A nanobody against an actinomycete zinc ribbon protein

An isoleucine lodged in a short loop between two cysteines marks this site on a zinc ribbon domain-containing protein from Actinomycetes. Beside the loop lie β-strands bearing threonines, valines and an arginine. The binder is a nanobody, with three variable loops, CDR1 to CDR3, on a conserved framework. Every structure and outcome here is computed, and none has been checked by experiment.

Target sequence: MTHRVYCSICGRRFHRRTKTRRHVSYKFWWCETATRGKGNPCHAPQVRETELRRAITCVLDLGEWENDAVLEQVRTITISPNRQAVVTLEDGRVHTITLGEEN

Starting nanobody: QVQLQESGGGLVQAGGSLRLSCTTSGLTSSHYYMSWFRQAPGEEREFVGAILASDDNTDYADSVKGRFTISRDNAKNTFYLQMNSLKTEDTAVYYCAALVISTDRGPPLYRYWGQGTQVTVSS

Residues are numbered sequentially along each chain, without an antibody numbering scheme. Each variant is compared with the parent, the best design up to that point. Initially, the binder's CDR1 reaches target Val94 and Ser8, CDR2 meets Pro81, Asn82, Gln84 and Val86, and CDR3 spans Tyr6 and Arg75. Framework Phe47 rests on the target's Ile9.

Variant 1. Glycine goes in place of Asp56, a CDR2 residue with no lasting hold on the target. Predicted affinity rises, and this becomes the parent. Glycine makes no contact either, so the benefit may come from an easier turn in the loop or from the removal of a charge.

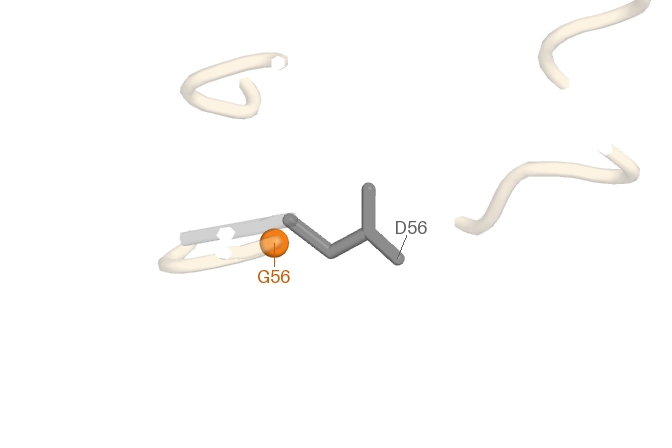
Glycine in place of Asp56, with no target residue near enough to draw; close-ups show old side chains gray, new ones orange and target residues blue. Here and below, any dashes link polar atoms that lie close in one sampled model; the description keeps to bonds found in a majority of the models.

Variant 2. Glutamine stands in place of Asp104 in CDR3, which grazes target Arg75 and Thr76. Predicted affinity rises sharply, and the substitution is kept. The nanobody repositions, and the backbone hydrogen bond to Arg75 passes from binder Thr103 to Gln104. Binder Arg105 leaves the like-charged target Arg4, while Tyr33, Phe37 and Leu99 gain target Thr78, Ile9 and Gly11, respectively. The gain probably reflects this overall reseating.

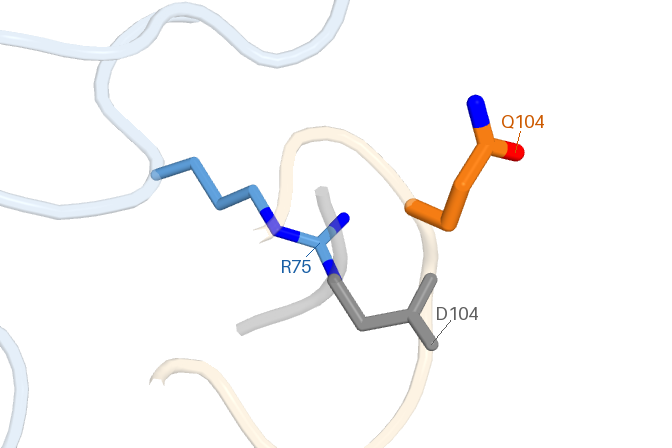
Glutamine in place of Asp104, beside target Arg75.

Variant 3. CDR3 receives serine in place of Thr103, which brushes target Arg75, Gly92 and Val94. Predicted affinity holds level, and the parent stays. Serine only skims Arg75, suggesting that threonine's methyl group contributes little.

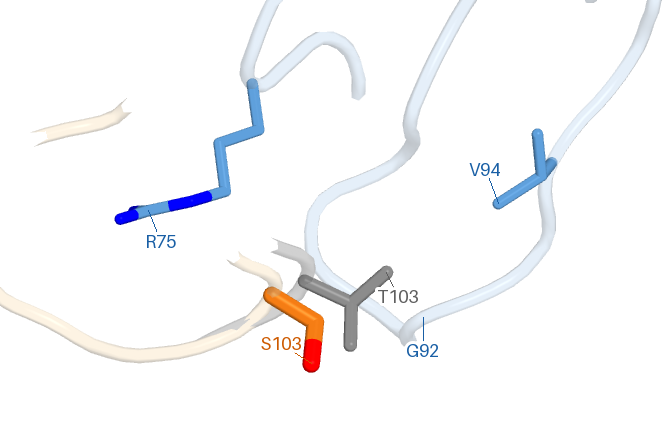
Serine in place of Thr103, with target Arg75, Gly92 and Val94.

Variant 4. Glutamine is put in place of Tyr33, whose ring extends from CDR1 against target Ser8 and Thr78. This is predicted to weaken binding greatly. Glutamine hydrogen-bonds to the side chain and backbone of Ser8 and touches Pro81, but the nanobody moves, pulling framework Phe37 off target Ile9 and Phe47 off His43. New polar bonds apparently cannot replace a broad ring that seats the binder.

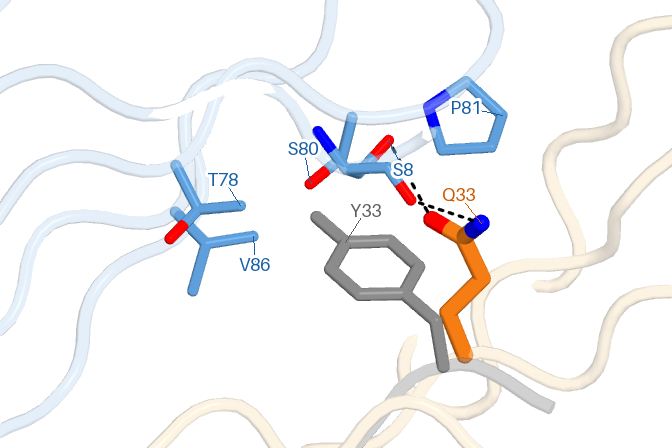
Glutamine in place of Tyr33, among target Ser8, Thr78, Ser80, Pro81 and Val86.

Variant 5. Three substitutions come together: leucine in place of Tyr33, arginine in place of Thr103 and glycine in place of Pro108. The tyrosine lies against target Ser8 and Thr78, the threonine lightly meets Arg75, Gly92 and Val94, and the CDR3 proline rests on Tyr6. Predicted affinity falls steeply. No reliable binding arrangement emerges. Losing the aromatic ring, adding positive charge near Arg75 and loosening CDR3 are all plausible, inseparable causes.

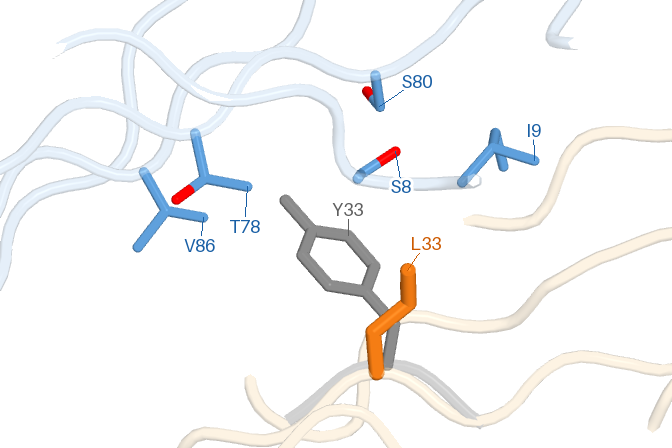
Leucine in place of Tyr33, overlaid on the parent's pose, with target Ser8, Ile9, Thr78, Ser80 and Val86.

Variant 6. This variant has aspartate in place of Asn57, proline in place of Ser102 and tyrosine in place of Leu109. In CDR2, the asparagine hydrogen-bonds to target Asn82; in CDR3, the serine grazes Arg75 and Thr88, and the leucine covers Tyr6 and Gly11. Together they are predicted to weaken binding severely. Asp57 keeps its bond, but neither Pro102 nor Tyr109 holds the target, and binder Gln104 and Arg111 lose their hydrogen bonds. A disturbed CDR3 seems likely, though no single substitution can be blamed.

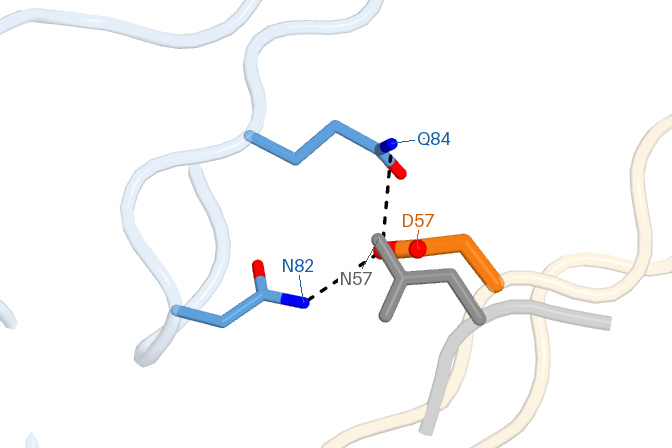
Aspartate in place of Asn57, near target Asn82 and Gln84.

Variant 7. Phenylalanine appears in place of Arg111, a CDR3 residue hydrogen-bonded to the backbone of target Ile9. Predicted affinity is essentially unchanged, so arginine remains. The ring settles against target Cys10, while binder Gly106 gains a backbone bond to Arg75 and Pro108 meets Thr76. These contacts may offset the lost bond.

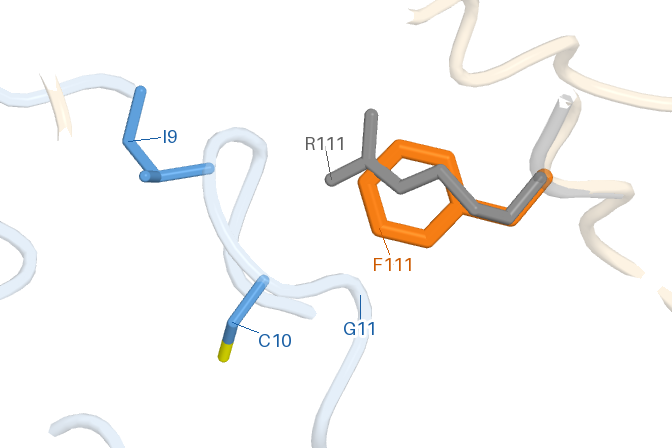
Phenylalanine in place of Arg111, by target Ile9, Cys10 and Gly11.

Variant 8. CDR1 takes isoleucine in place of His31, which leans on target Val94. The result is a large fall in predicted affinity. The complex can no longer be modelled with confidence. Although a hydrophobic residue looks a natural partner for valine, histidine's polarity or flat shape may matter more here.

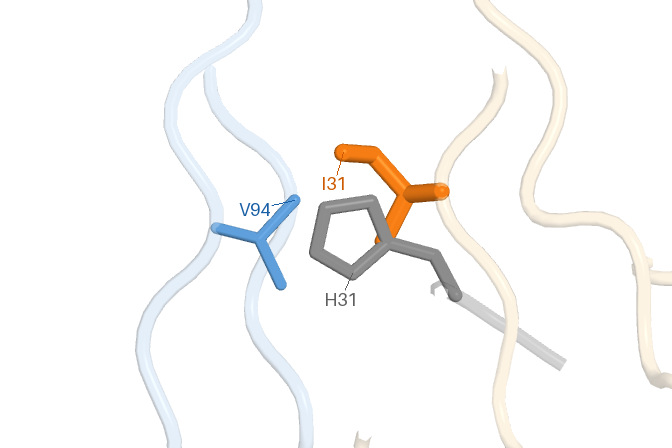
Isoleucine in place of His31, next to target Val94.

Variant 9. Methionine goes in place of Arg105, which has only glancing contact with target Arg75. The substitution is predicted to weaken binding substantially. Methionine finds no stable partner, and binder Tyr33, Phe37 and Phe47 lose target Thr78, Ile9 and His43, despite some new contacts elsewhere. Arginine may help shape CDR3, since its own contact explains little.

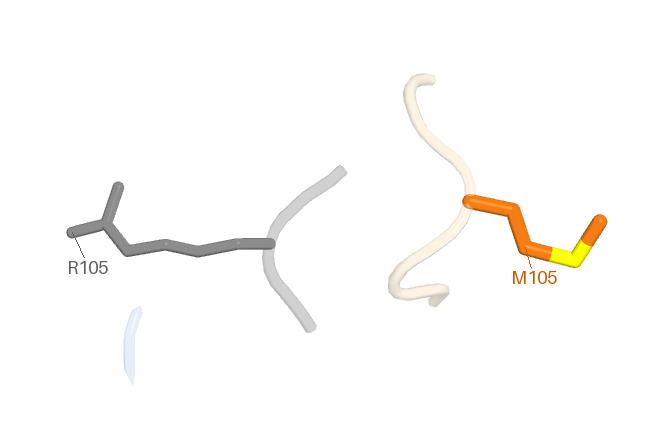
Methionine in place of Arg105, with the parent overlaid on the new pose and no target residue close enough to draw.

Variant 10. Glutamate sits in place of Ser102, at the fringe of target Arg75 and Thr88. Predicted affinity falls a long way. Glutamate merely brushes Arg75, forming no salt bridge, and binder Tyr33, Phe47 and Leu99 come away from target Thr78, His43 and Gly11. The loop may need a small, adaptable residue here, which would also fit the proline-bearing variant.

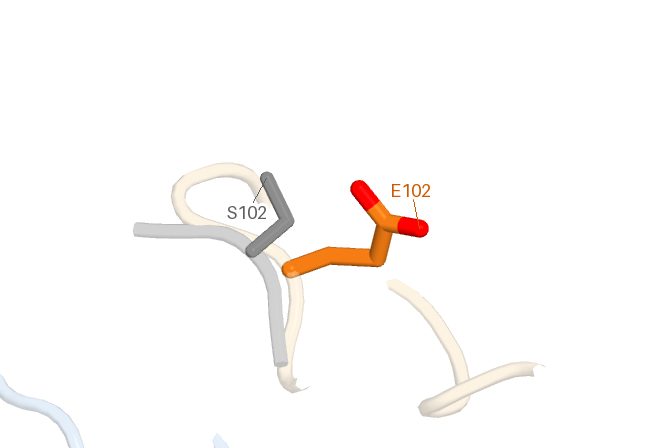
Glutamate in place of Ser102, with no target residue within drawing range.

Variant 11. CDR2 carries tyrosine in place of Leu52, which lies against target Val86. The change is predicted to strengthen binding and is carried forward. Tyrosine keeps the Val86 contact, and nearby binder Asp55 gains a hydrogen bond to target Gln84. The broader ring may cover the strand better and steady CDR2.

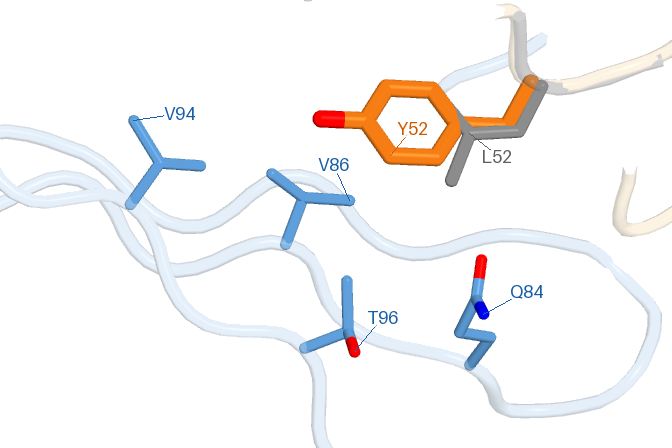
Tyrosine in place of Leu52, facing target Gln84, Val86, Val94 and Thr96.

Variant 12. Serine is tried in place of Arg111, the residue bonded to the target's Ile9 backbone. Predicted affinity scarcely moves, and the parent is retained. Serine does not engage the target. Binder Tyr33 gains a hydrogen bond to target Thr78 and Ile101 meets the same residue, while Asp59 loses a bond to Asn82. The arginine's bond appears dispensable in this setting.

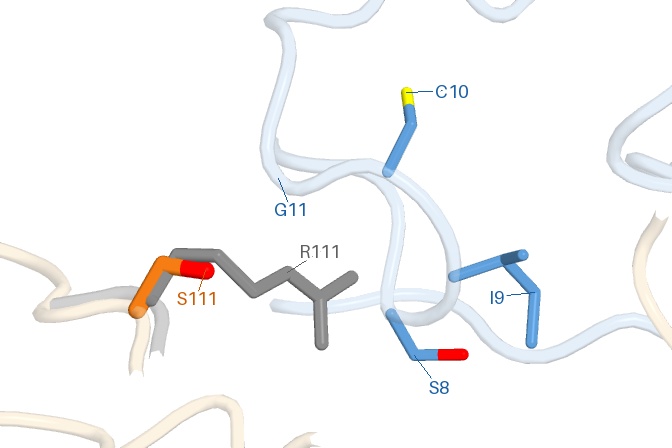
Serine in place of Arg111, alongside target Ser8, Ile9, Cys10 and Gly11.

Variant 13. Aspartate in place of Ser30 is combined with asparagine in place of His31 and serine in place of Thr103. In CDR1, Ser30 has no regular partner and His31 touches target Val94; Thr103 skims Arg75 and Val94. Predicted affinity rises, and all three enter the parent. Asn31 keeps Val94 and hydrogen-bonds to target Thr88, while Asp30 stays free and Ser103 grazes Arg75. Binder Tyr33 bonds to Thr78, and Ile101 moves from Val86 onto Thr78 and Thr88. The asparagine's bond is an appealing explanation, since Ser103 alone was neutral earlier, but its effect is not isolated.

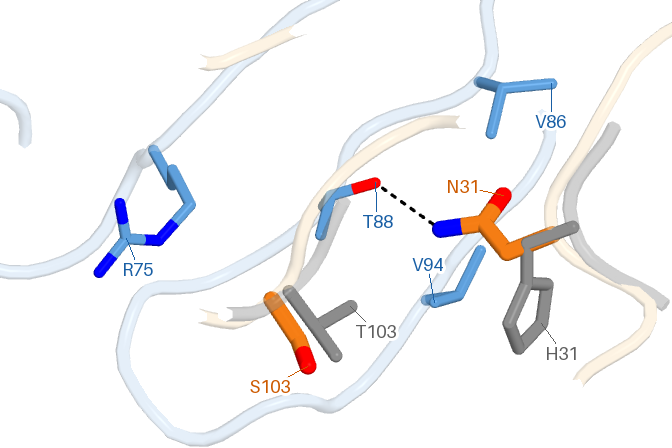
Asparagine in place of His31 and serine in place of Thr103, with target Arg75, Val86, Thr88 and Val94.

Variant 14. Leucine stands in place of Asn31, which bonds to target Thr88 and touches Val94. This is predicted to weaken binding drastically. No dependable placement of the nanobody is found. Leucine resembles asparagine in outline but cannot hydrogen-bond through its side chain, so, as with isoleucine, lost polarity is a likely cause.

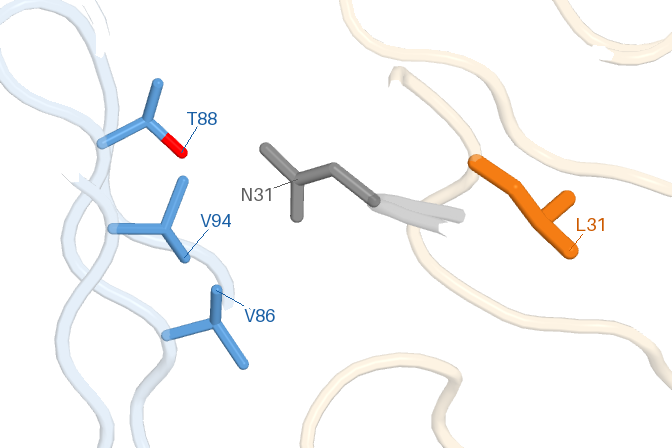
Leucine in place of Asn31, overlaid on the parent's pose, with target Val86, Thr88 and Val94.

Variant 15. CDR2 gets asparagine in place of Asp55, the hydrogen-bond partner of target Gln84. Predicted affinity stays about where it was, and aspartate is kept. Asparagine gives up that bond and only brushes target Thr96, so neither the bond nor the charge seems essential.

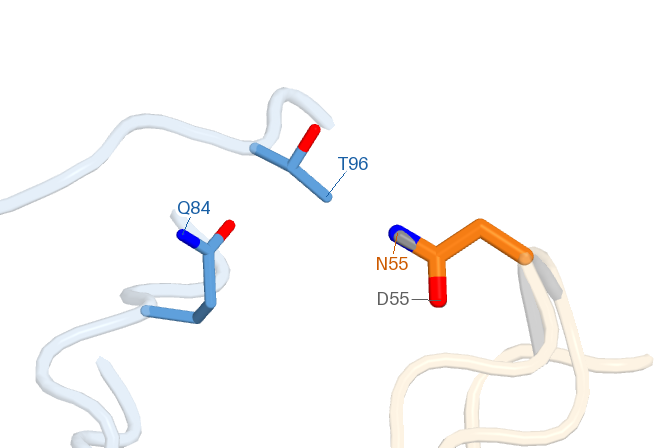
Asparagine in place of Asp55, near target Gln84 and Thr96.

Variant 16. Aspartate goes in place of Arg105, reversing a charge at the edge of target Arg75. A steep fall in predicted affinity follows. Aspartate does not pair with Arg75. Binder Tyr33 loses its bond to Thr78, and Phe37 and Phe47 again leave Ile9 and His43, although other contacts form. With methionine also unfavorable, arginine probably supports the binding geometry indirectly.

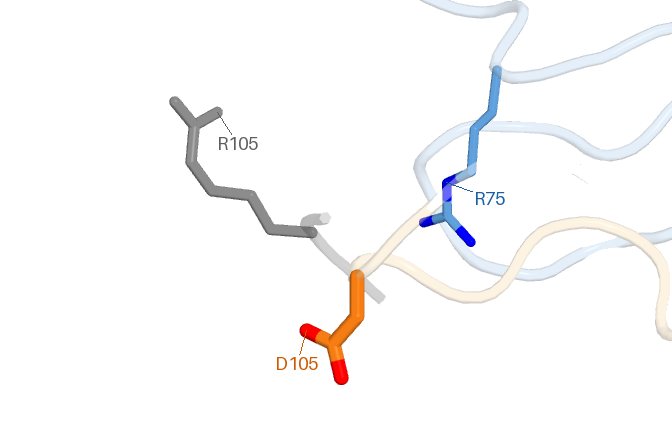
Aspartate in place of Arg105, with target Arg75.

Variant 17. Tyrosine is set in place of Asn31, the CDR1 contact for target Thr88 and Val94. Predicted affinity falls heavily. The modelled complex is too uncertain to yield contacts. Tyrosine can hydrogen-bond, but its hydroxyl lies beyond a bulky ring, suggesting that this position needs compactness as well as polarity.

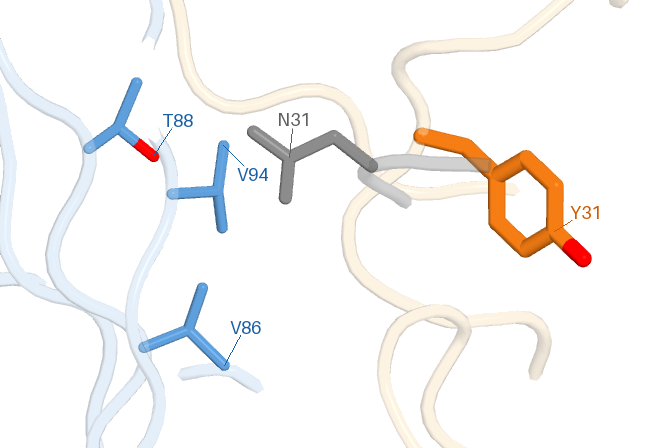
Tyrosine in place of Asn31, overlaid on the parent's pose, with target Val86, Thr88 and Val94.

Variant 18. Valine comes in place of Arg111, which bonds to the backbone of target Ile9. It is predicted to weaken binding. Valine makes no sustained contact, but neither did the tolerated serine, so the contacts do not explain the difference. Valine's branching near the backbone, or the changed parent, may be responsible.

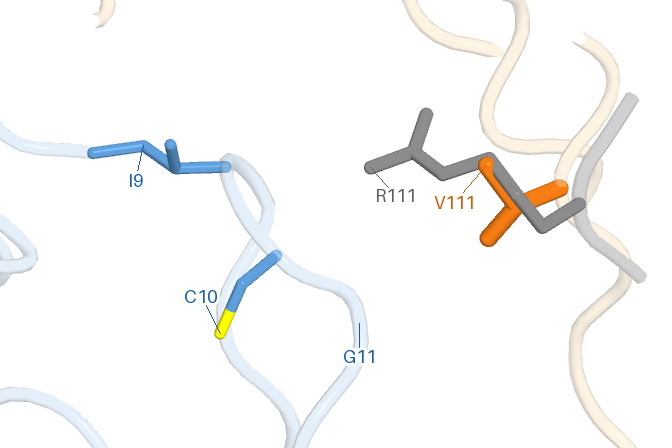
Valine in place of Arg111, beside target Ile9, Cys10 and Gly11.

Variant 19. Aspartate returns in place of Gln104, whose backbone hydrogen-bonds to target Arg75. Predicted affinity falls. The nanobody shifts, aspartate only grazes Arg75 and Thr76, and the backbone bond passes to binder Ser103. Arg105 again approaches target Arg4, and the framework phenylalanines lose Ile9 and His43. This largely reverses the second variant's rearrangement, supporting the idea that position 104 governs how the binder sits.

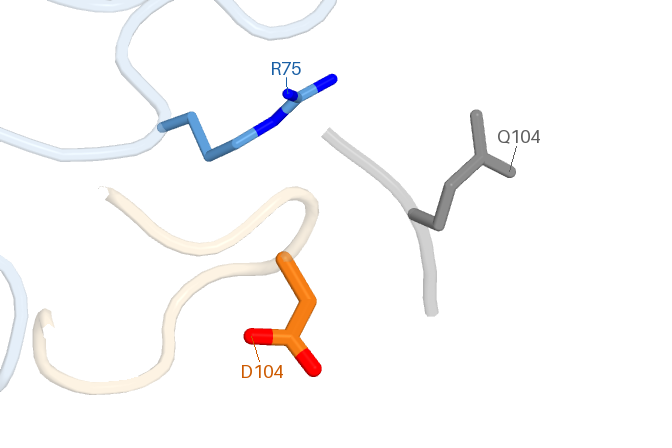
Aspartate in place of Gln104, with the parent overlaid on the new pose and target Arg75 drawn.

Variant 13 is the best design overall, with a confidently modelled interface and predicted binding far stronger than at the start. Its substitutions are Asp30, Asn31, Tyr52, Gly56, Ser103 and Gln104.

Final nanobody: QVQLQESGGGLVQAGGSLRLSCTTSGLTSDNYYMSWFRQAPGEEREFVGAIYASDGNTDYADSVKGRFTISRDNAKNTFYLQMNSLKTEDTAVYYCAALVISSQRGPPLYRYWGQGTQVTVSS

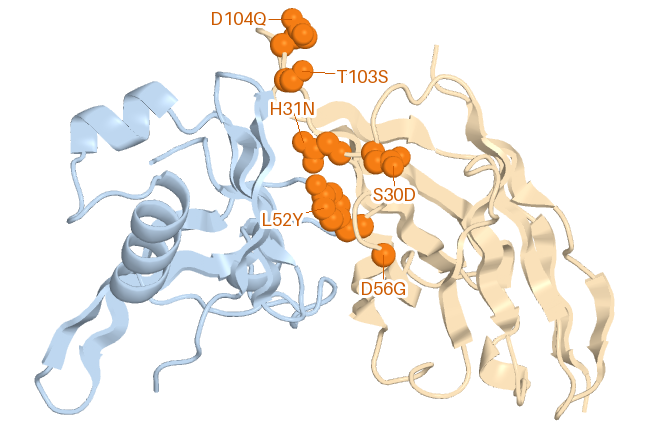
The final complex, with the target pale blue, the binder pale orange and side chains that differ from the start as orange spheres.

Around the target's cysteine loop, the predictions favor hydrophobic cover: binder Phe37 and Phe47 on Ile9, Phe47 also on His43, and Leu99, Pro108 and Leu109 over Ser8, Gly11 and Tyr6. Along the strands, they favor tyrosine at binder position 33 against Thr78, tyrosine at 52 against Val86, isoleucine at 101 over Thr78 and Thr88, and a compact polar side chain at 31 by Thr88 and Val94. Polar Asn57, Thr58 and Asp59 hold target Asn82, next to a glycine at binder position 56. Near target Arg75, the predictions prefer serine at 102, glutamine at 104 and arginine at 105, while positions 55, 103 and 111 allow some latitude.

The predictions disfavor aliphatic or bulky residues at 31, loss of the ring at 33, valine at 111, and acids at 102, 104 or 105, however inviting Arg75 looks. Above all, they favor side chains that keep the nanobody seated with its framework against Ile9 and His43.